Mutating a nanobody against Immunity protein 53

The site on Immunity protein 53 poses a mixed chemical problem. Its strands expose acidic side chains beside tyrosines and aliphatic residues, so a binder has to cover nonpolar surface while giving the carboxylates partners to replace the water they lose. The binder here is a nanobody of 122 residues. All structures and binding changes come from computation, and none is measured.

Target sequence: MKIKWEPYNPEWIIEIAKEQIPEENEIIDNLKQCIKCFKESKAYYYFVYSENPNEPNSDWQFDENIILYSKENGEIVLDILKGKKIGGIEFLSRL

Starting nanobody: EVQVVESGGGLVQPGGSLRLSCAASGFTFPFGASYVGWYRQAPGNQHERVAIISRSNITIYPDSVKGRFTISRDNAKNTGYLQMNSLKSEDTAVYYCATTGPEDDDGDVEYWGQGTQVTVSS

A model of the two together, with the target as the first chain:
Amino acid sequence: MKIKWEPYNPEWIIEIAKEQIPEENEIIDNLKQCIKCFKESKAYYYFVYSENPNEPNSDWQFDENIILYSKENGEIVLDILKGKKIGGIEFLSRL
Amino acid sequence: EVQVVESGGGLVQPGGSLRLSCAASGFTFPFGASYVGWYRQAPGNQHERVAIISRSNITIYPDSVKGRFTISRDNAKNTGYLQMNSLKSEDTAVYYCATTGPEDDDGDVEYWGQGTQVTVSS
């Protein structure tokens, strides 16, 4: 699979996270780092990518997901990695 | 080539249960990188989406089947499932499985099976 990183503006995600999960300071701070994405599909963007997710040495180690609601982008899922890194975003309305 | 095949349909009495399977093969990407959808169509009607399991493992159901149907998948087997409980005559339809691949130009490619008939009748 050929990986194509492109610029991304995470501000809209940061705004809704501040409103809906204001207590998650580390997650909100880490969203600021989501300035590049790899669009796996119209419905899923990676902010961290690994060919071997969840394997012992993978950079992509799933911890939890968080569902947020957006007027413009609908219901979204943030995949949170160990260390509170932002692994990716799924746009449920685009399914 | 990518293939999707549904199985597990049949004739069942109201209140009964069936488990449908969706076997996928020929993908150039991991099965867990896609979502799986189950759709149904009765004669004279449009397709109705009855279950989705997303890449992030979020399940979505319309009110017509919520609480009665359960979608799941086994990524190691490249297989999706639809458990249908408390079946009603209104559930009679051809059931289709669909999935998409992650690596398309500007849009997703959907892969559909040929369908499996479910008939709920006394």
């Amino acid at each position: 699979m050929k990986i194509k990183w492109e610029p991304y503006n995470p501000e809209w995600i940061i705004e809704i996270a501040k409103e809906q999960i204001p207590e998650e300071n580390e997650i909100i701070d880490n969203l600021k780092q989501c300035i590049k994405c790899f669009k796996e599909s119209k419905a899923y963007y990676y902010f961290v990518y690994s060919e071997n997710p969840n394997e012992p040495n993978s950079d992509w180690q799933f911890d939890e997901n968080i569902i947020l609601y957006s007027k413009e982008n609908g219901e979204i899922v943030l995949d949170i990695l160990k260390g509170k890194k932002i692994g990716g975003i799924e746009f449920l309305s685009r399914l | 080539e990518v293939q999707v095949v549904e199985s597990g349909g049949g004739l069942v009495q109201p209140g009964g249960s069936l488990r449908l399977s969706c076997a996928a093969s020929g993908f150039t990407f991991p099965f867990g990188a896609s979502y799986v959808g189950w759709y149904r169509q009765a004669p004279g009607n449009q397709h109705e989406r009855v279950a989705i399991i997303s890449r992030s493992n979020i399940t979505i159901y319309p009110d017509s089947v919520k609480g009665r149907f359960t979608i799941s998948r086994d990524n190691a087997k490249n297989t999706g499932y639809l458990q249908m409980n408390s079946l009603k005559s209104e559930d009679t339809a051809v059931y289709y499985c669909a999935t998409t691949g992650p690596e398309d130009d500007d849009g997703d490619v959907e892969y559909w099976g040929q369908g499996t008939q479910v008939t709920v009748s006394s």

Numbering runs sequentially along each chain, with no antibody scheme. At the start, binder Arg55 in CDR2 forms a salt bridge with target Glu40, binder Ser54 and Ser56 hydrogen-bond to target Glu90, and binder Ile58 rests on target Val77 and Leu92. Binder Tyr35, Arg49 and Ile52 meet target Leu95, while Asp108 in CDR3 lies against target Ser41 and Lys42. Every mutation is in the nanobody, and each step is compared with the parent, the best design so far.

Step 1 tries p.Tyr35Phe/p.Arg55Glu/p.Ser56Asp; predicted binding drops sharply. No reliable bound arrangement emerges. In the parent, Arg55 pairs with target Glu40 and Ser56 hydrogen-bonds to target Asp79 and Glu90. The new carboxylates would face these acids, so repulsion is plausible, though the loss of the Tyr35 hydroxyl is not tested separately.

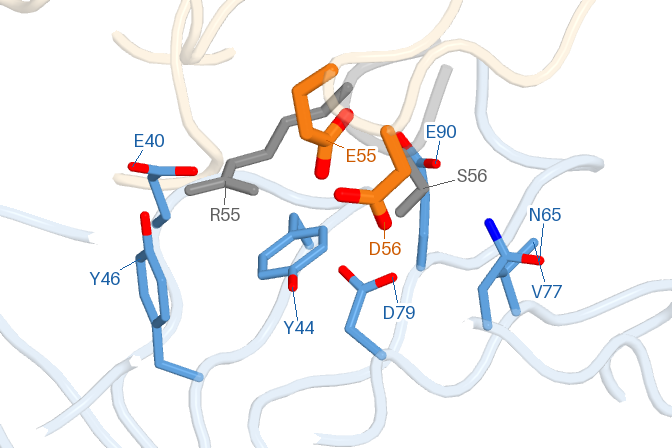
Mutations p.Arg55Glu/p.Ser56Asp overlaid on the parent's pose, with old side chains gray, new ones orange, and target residues including Glu40, Asp79 and Glu90 blue. These views use one predicted model apiece and draw its polar contacts as dashes; the text counts only contacts that most of the models share.

In step 2, the binder bearing p.Pro30Gly is predicted to stick better than the parent, and it takes over that role. Neither residue at this CDR1 position holds a lasting contact with the target. Removing the proline ring may let the loop settle differently, but the contacts do not explain the gain.

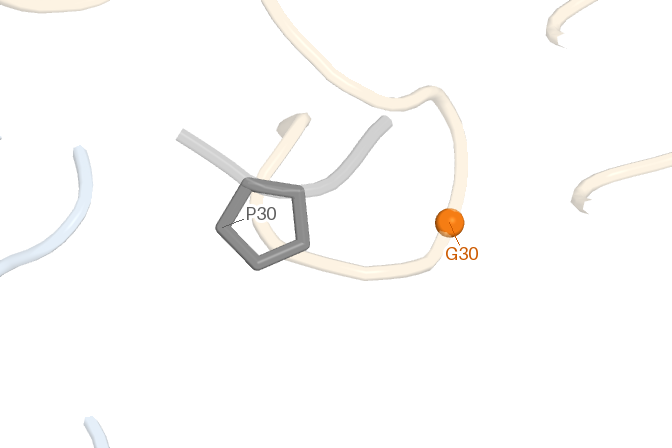
The p.Pro30Gly site, with no target residue near enough to draw.

As a result of p.Arg55Glu in step 3, much of the modelled affinity is lost, along with any dependable pose. Besides its salt bridge to target Glu40, the arginine lies against target Tyr44 and Tyr46 and hydrogen-bonds to the latter. This mutation alone is enough for a large loss, probably because glutamate is both shorter and repelled by the acidic surface.

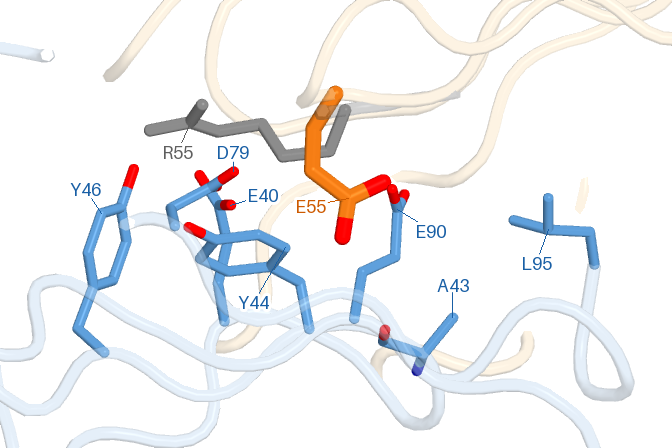
Mutation p.Arg55Glu overlaid on the parent's pose, by target Glu40, Tyr44 and Tyr46.

After p.Thr100Ser in step 4, the binder is expected to roughly match the parent in affinity. This CDR3 position has no persistent target contact with or without the methyl group. The parent keeps threonine.

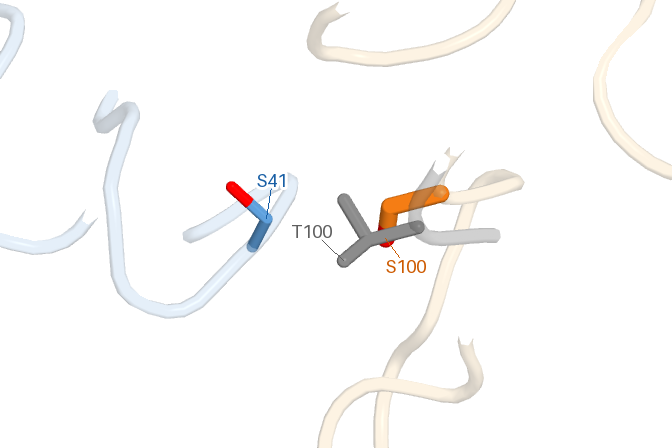
Mutation p.Thr100Ser with target Ser41.

Applied in step 5, p.Ser34Thr/p.Asp108Ile is predicted to be strongly detrimental. Binder Ile108 still meets target Ser41 but gives up the packing and backbone hydrogen bond to target Lys42, as might be expected of a side chain without polar atoms. Binder position 34 also loses its faint touch on target Ser41 and Glu90, so either mutation may contribute.

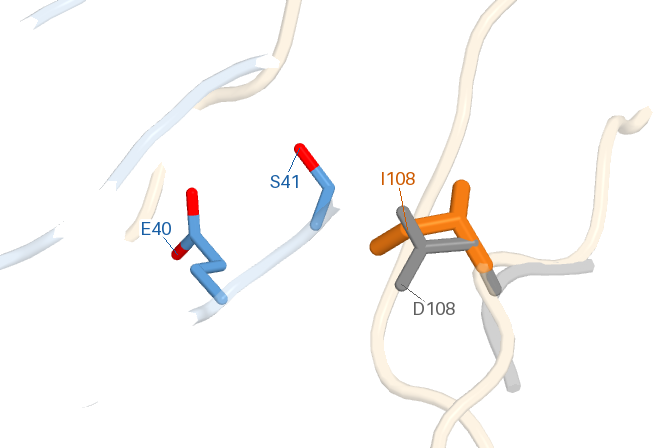
Mutation p.Asp108Ile with target Glu40 and Ser41.

Swapped into the parent in step 6, p.Val36Trp/p.Asn57Gly/p.Ile58Arg severely impairs computed binding and leaves the pose uncertain. Of the replaced residues, only Ile58 steadily touches the target, at Val77 and Leu92. A charge may suit that nonpolar patch poorly, and the bulky tryptophan could also disturb the nanobody's fold.

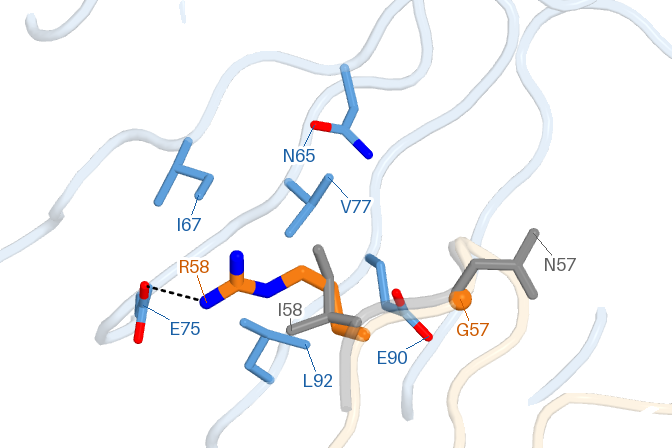
Mutations p.Asn57Gly/p.Ile58Arg with target Ile67, Val77 and Leu92.

Step 7 tries p.Ser54Asn/p.Ile58Met; binding falls steeply in the model, which cannot place the binder reliably. Both mutations keep the general polarity but alter shape. The hydrogen bond from Ser54 to target Glu90, or the fit of branched Ile58 on target Val77 and Leu92, may need precise geometry.

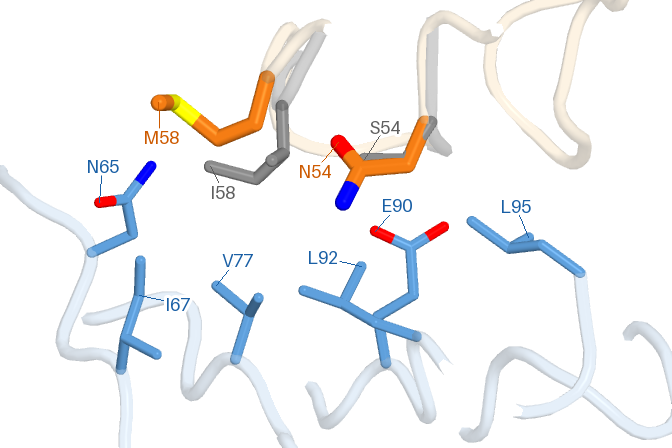
Mutations p.Ser54Asn/p.Ile58Met overlaid on the parent's pose, by target Val77, Glu90 and Leu92.

In step 8, the binder bearing p.Tyr35Met/p.Ser56Tyr is predicted to stick far worse than the parent, with no clear docking arrangement. Ser56 fits against target Val77 while bonding to target Asp79 and Glu90, a space probably too tight for tyrosine. Methionine meanwhile removes the ring that covers target Leu95.

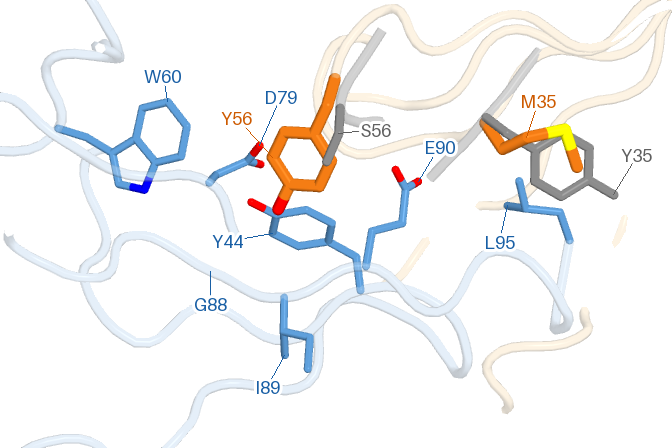
Mutations p.Tyr35Met/p.Ser56Tyr overlaid on the parent's pose, by target Asp79, Glu90 and Leu95.

As a result of p.Ser34Gly/p.Gly101Ala in step 9, predicted affinity is gained, and both mutations pass into the parent. Neither new residue holds a target contact. Elsewhere, binder Phe31 now lies against target Trp60 and Phe62, and binder Ile58 reaches target Ile67. Altered flexibility in CDR1 and CDR3 may permit this extra nonpolar packing.

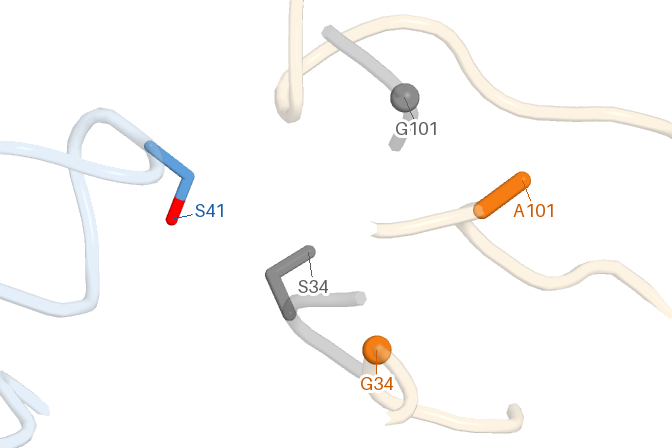
Mutations p.Ser34Gly/p.Gly101Ala with target Ser41.

After p.Thr100Ser/p.Asp106Gly in step 10, the binder shows a loss in computed affinity. Gly106 only grazes target Ser41 and Lys42. Binder Phe29 and Pro102 pick up target Met1 and Glu40 respectively, but binder Phe31 leaves its aromatic partners and binder Arg49 loses its hydrogen bond to the target Leu95 backbone. The exchange appears unfavorable.

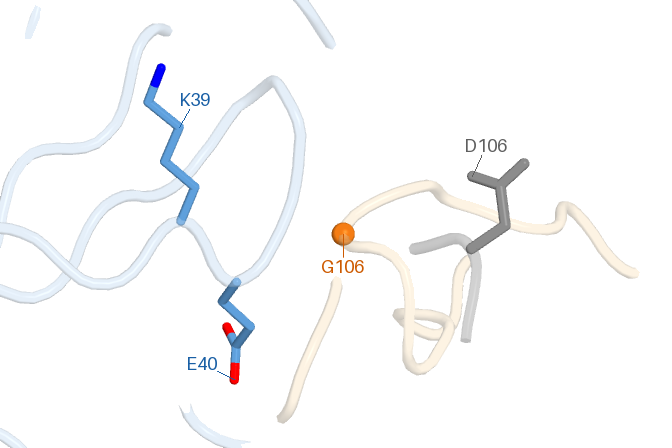
Mutation p.Asp106Gly with target Lys39 and Glu40.

Applied in step 11, p.Thr100Ser/p.Asp104Glu/p.Asp106Gly is predicted to be detrimental. Glu104 merely brushes target Met1 and Lys2, while binder Phe31 loses target Phe62 and binder Ile58 loses target Ile67. Since p.Thr100Ser is about neutral on an earlier parent, suspicion falls on Gly106 loosening CDR3, though no variant isolates it.

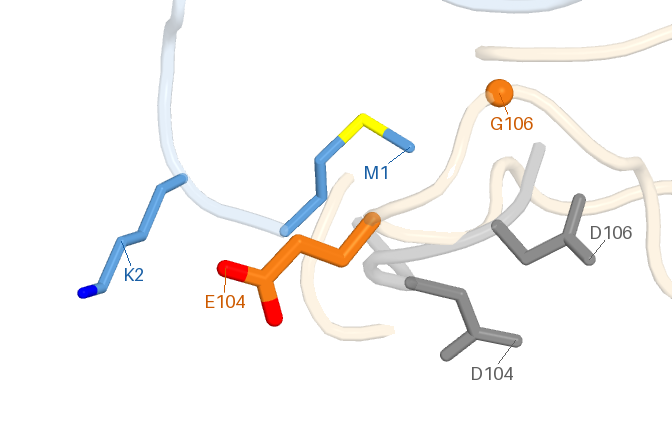
Mutations p.Asp104Glu/p.Asp106Gly with target Met1 and Lys2.

Swapped into the parent in step 12, p.Ile52Trp/p.Ser54His/p.Pro102Leu greatly weakens modelled binding, and no trustworthy pose remains. Rings replace Ile52, which sits on target Leu95, and Ser54, which bonds to target Glu90, so crowding is a reasonable inference. Losing the proline could also reshape CDR3.

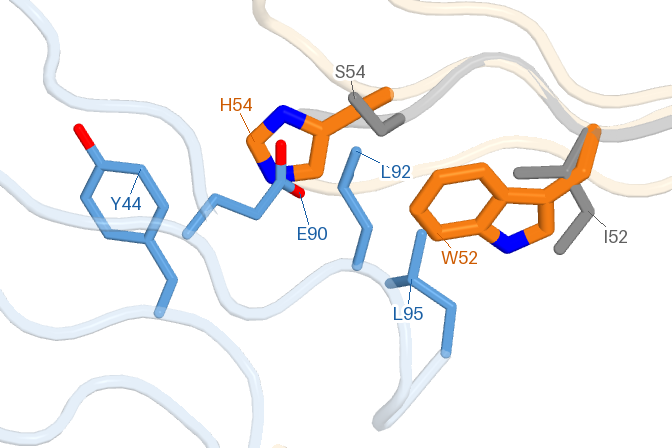
Mutations p.Ile52Trp/p.Ser54His overlaid on the parent's pose, by target Glu90, Leu92 and Leu95.

Step 13 tries p.Ser54Tyr/p.Pro102Arg/p.Asp105Glu; predicted binding drops far below the parent's, and the complex is unresolved. Binder Pro102 and Asp105 only skim the target in the parent. Tyrosine retains a hydroxyl at position 54 but probably carries it too far out for target Glu90, although its share of the loss is unknown.

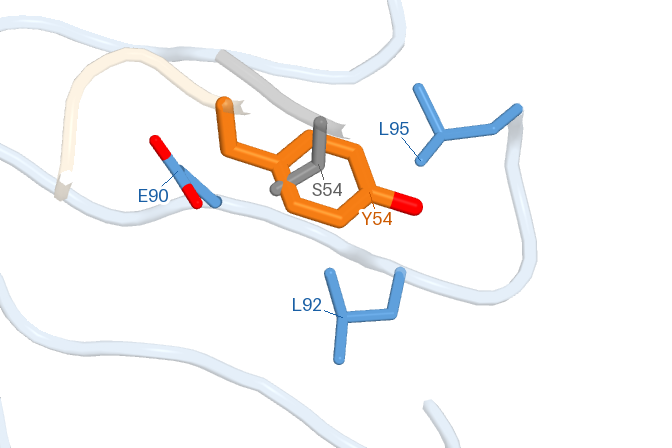
Mutation p.Ser54Tyr with target Glu90, Leu92 and Leu95.

In step 14, the binder bearing p.Tyr35Arg/p.Glu103Trp/p.Asp108Asn is expected to stick much worse than the parent. With no reliable pose, only the old contacts offer clues: a cation replaces the ring on target Leu95, and the negative charge beside target Lys42 disappears. Tryptophan also adds bulk near target Met1.

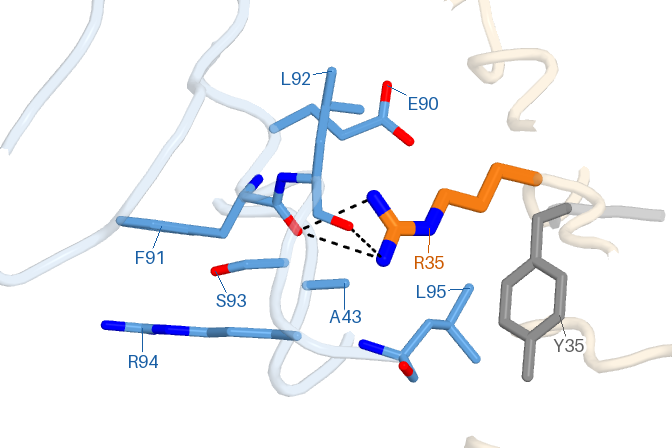
Mutation p.Tyr35Arg with target Leu92, Arg94 and Leu95.

As a result of p.Ile58Leu/p.Asp105Gly in step 15, a great deal of computed affinity is lost, and the binder's placement becomes uncertain. Moving the branch point at position 58 may spoil the fit against target Ile67, Val77 and Leu92. Alternatively, glycine may loosen CDR3 where Asp105 lightly meets target Met1 and Lys2.

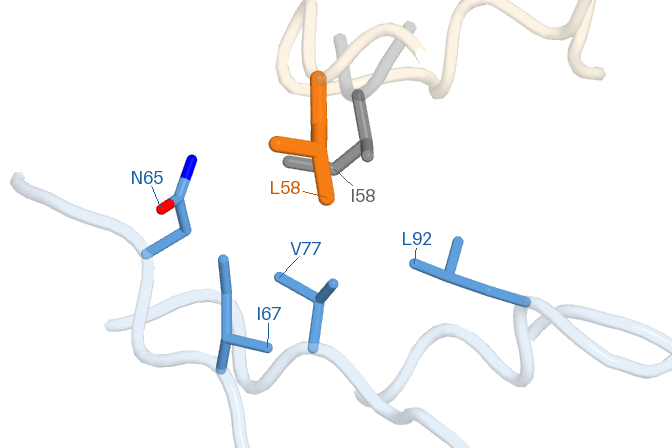
Mutation p.Ile58Leu with target Asn65, Ile67, Val77 and Leu92.

After p.Gly30Ser/p.Glu103Asp/p.Asp108Glu in step 16, the binder shows lower predicted affinity than the parent. Glu108 stays against target Lys42 but loses the hydrogen bond to its backbone and the contact with target Ser41, suggesting that length matters even when charge is kept. Binder Phe31 also parts from target Trp60 and Phe62, and position 103 no longer grazes target Met1.

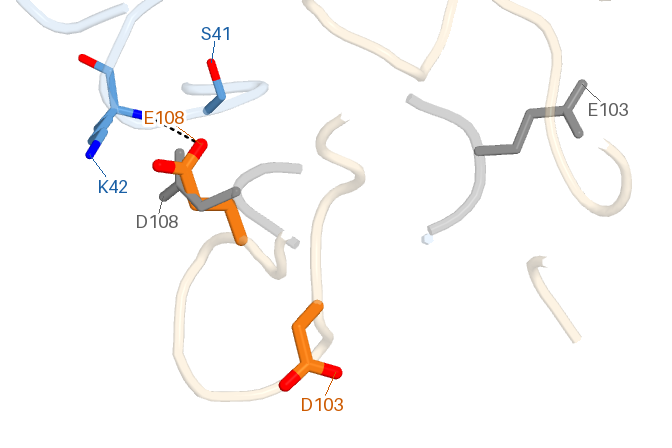
Mutations p.Glu103Asp/p.Asp108Glu with target Ser41 and Lys42.

Applied in step 17, p.Tyr35Thr/p.Ile52Leu/p.Arg55Ile is predicted to be highly detrimental, leaving no well-defined complex. Both side chains that cover target Leu95 change shape, and isoleucine can reproduce neither the arginine's salt bridge to target Glu40 nor its hydrogen bond to target Tyr46. Any of these changes could contribute.

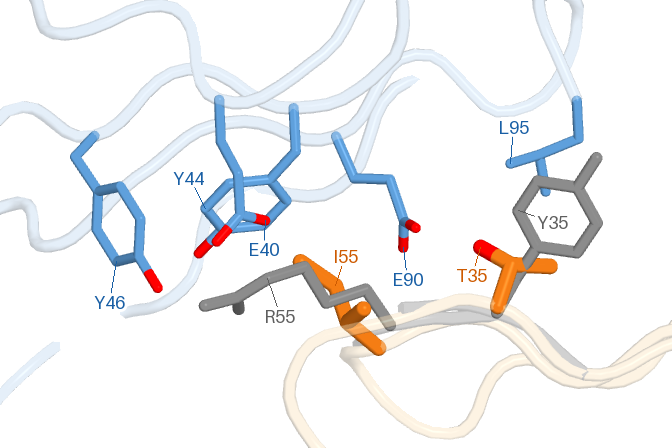
Mutations p.Tyr35Thr/p.Arg55Ile overlaid on the parent's pose, by target Glu40, Tyr46 and Leu95.

Swapped into the parent in step 18, p.Phe31Leu/p.Gly32Arg/p.Asp104Ile boosts modelled binding and is carried forward. Arg32 rests against target Met1, and binder Pro102 settles on target Glu40. Leu31 gives up the packing on target Pro53, Trp60 and Phe62, only brushing Pro53 and Glu55, so those aromatic contacts appear dispensable here. Ile104 has no stable partner. A more positive binder may suit this acidic site, but the three effects cannot be separated.

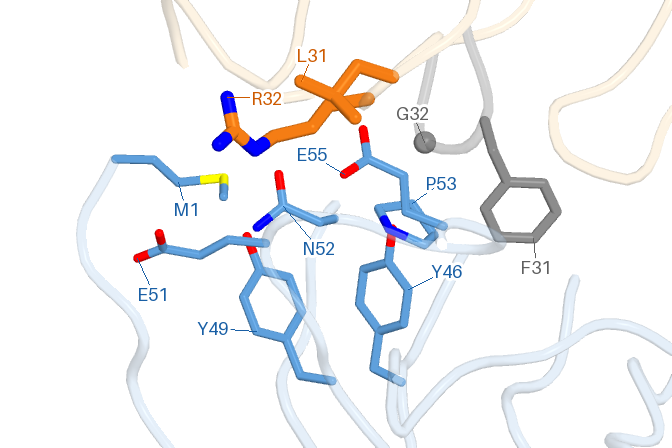
Mutations p.Phe31Leu/p.Gly32Arg with target Met1, Tyr46, Pro53 and Glu55.

Step 19 tries p.Arg32Lys/p.Gly107Thr; predicted binding drops heavily and the pose shifts. Lys32 leaves target Met1 and just reaches target Glu51 and Pro53. Thr107 lacks the backbone-to-backbone hydrogen bond that Gly107 makes with target Glu40, perhaps because that bond needs a conformation easier for glycine. Binder Phe29 gains target Met1, but binder Ile52 loses target Leu95.

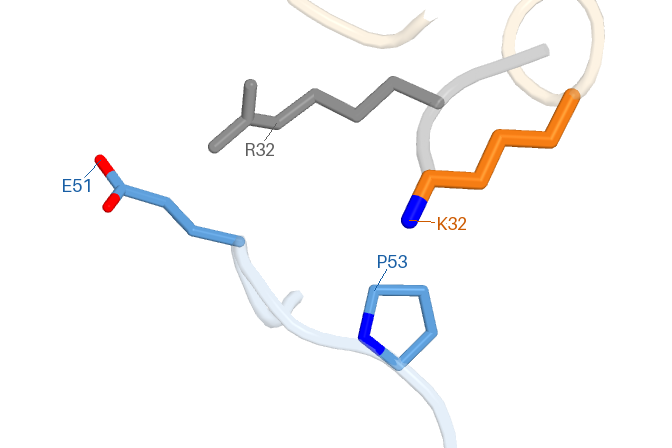
Mutation p.Arg32Lys with target Glu51 and Pro53.

The best design comes from step 18. It carries p.Pro30Gly/p.Phe31Leu/p.Gly32Arg/p.Ser34Gly/p.Gly101Ala/p.Asp104Ile, has a confidently modelled interface, and is predicted to bind far better than the starting nanobody.

Final nanobody: EVQVVESGGGLVQPGGSLRLSCAASGFTFGLRAGYVGWYRQAPGNQHERVAIISRSNITIYPDSVKGRFTISRDNAKNTGYLQMNSLKSEDTAVYYCATTAPEIDDGDVEYWGQGTQVTVSS

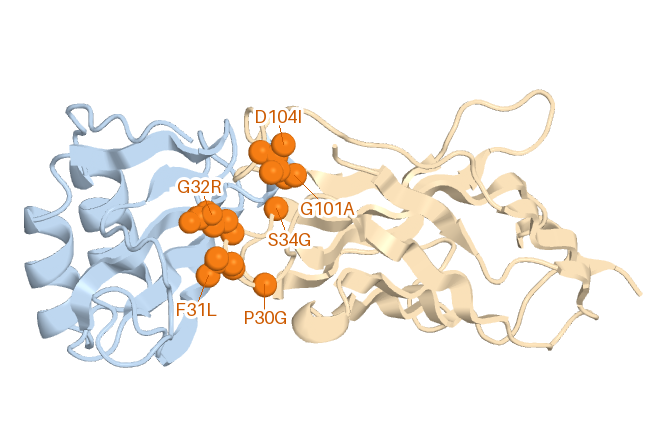
The final complex, with the target pale blue, the binder pale orange, and side chains that differ from the start as orange spheres.

The predictions favor a binder that keeps its CDR2 core: arginine at 55 for target Glu40, Tyr44 and Tyr46, small hydroxyl side chains at 54 and 56 for the target's Asp79 and Glu90 patch, and isoleucine at 58 for target Val77 and Leu92, with binder Ile60 also on Leu92. Binder Tyr35 and Ile52 cover target Leu95 while binder Arg49 bonds to its backbone. In CDR3, Gly107 and the short acidic Asp108 bond to the target backbone at Glu40 and Lys42. Of these positions, only 55 is tested alone, so the other preferences rest on contacts and combined mutations.

The predicted gains come from around this core, in designs with glycines at binder positions 30 and 34, alanine at 101, and arginine at 32 together with Leu31 and Ile104. The models disfavor acids facing the target's carboxylates, bulky replacements for the CDR2 serines, and combinations that alter the core side chains, even when the substitutions look conservative.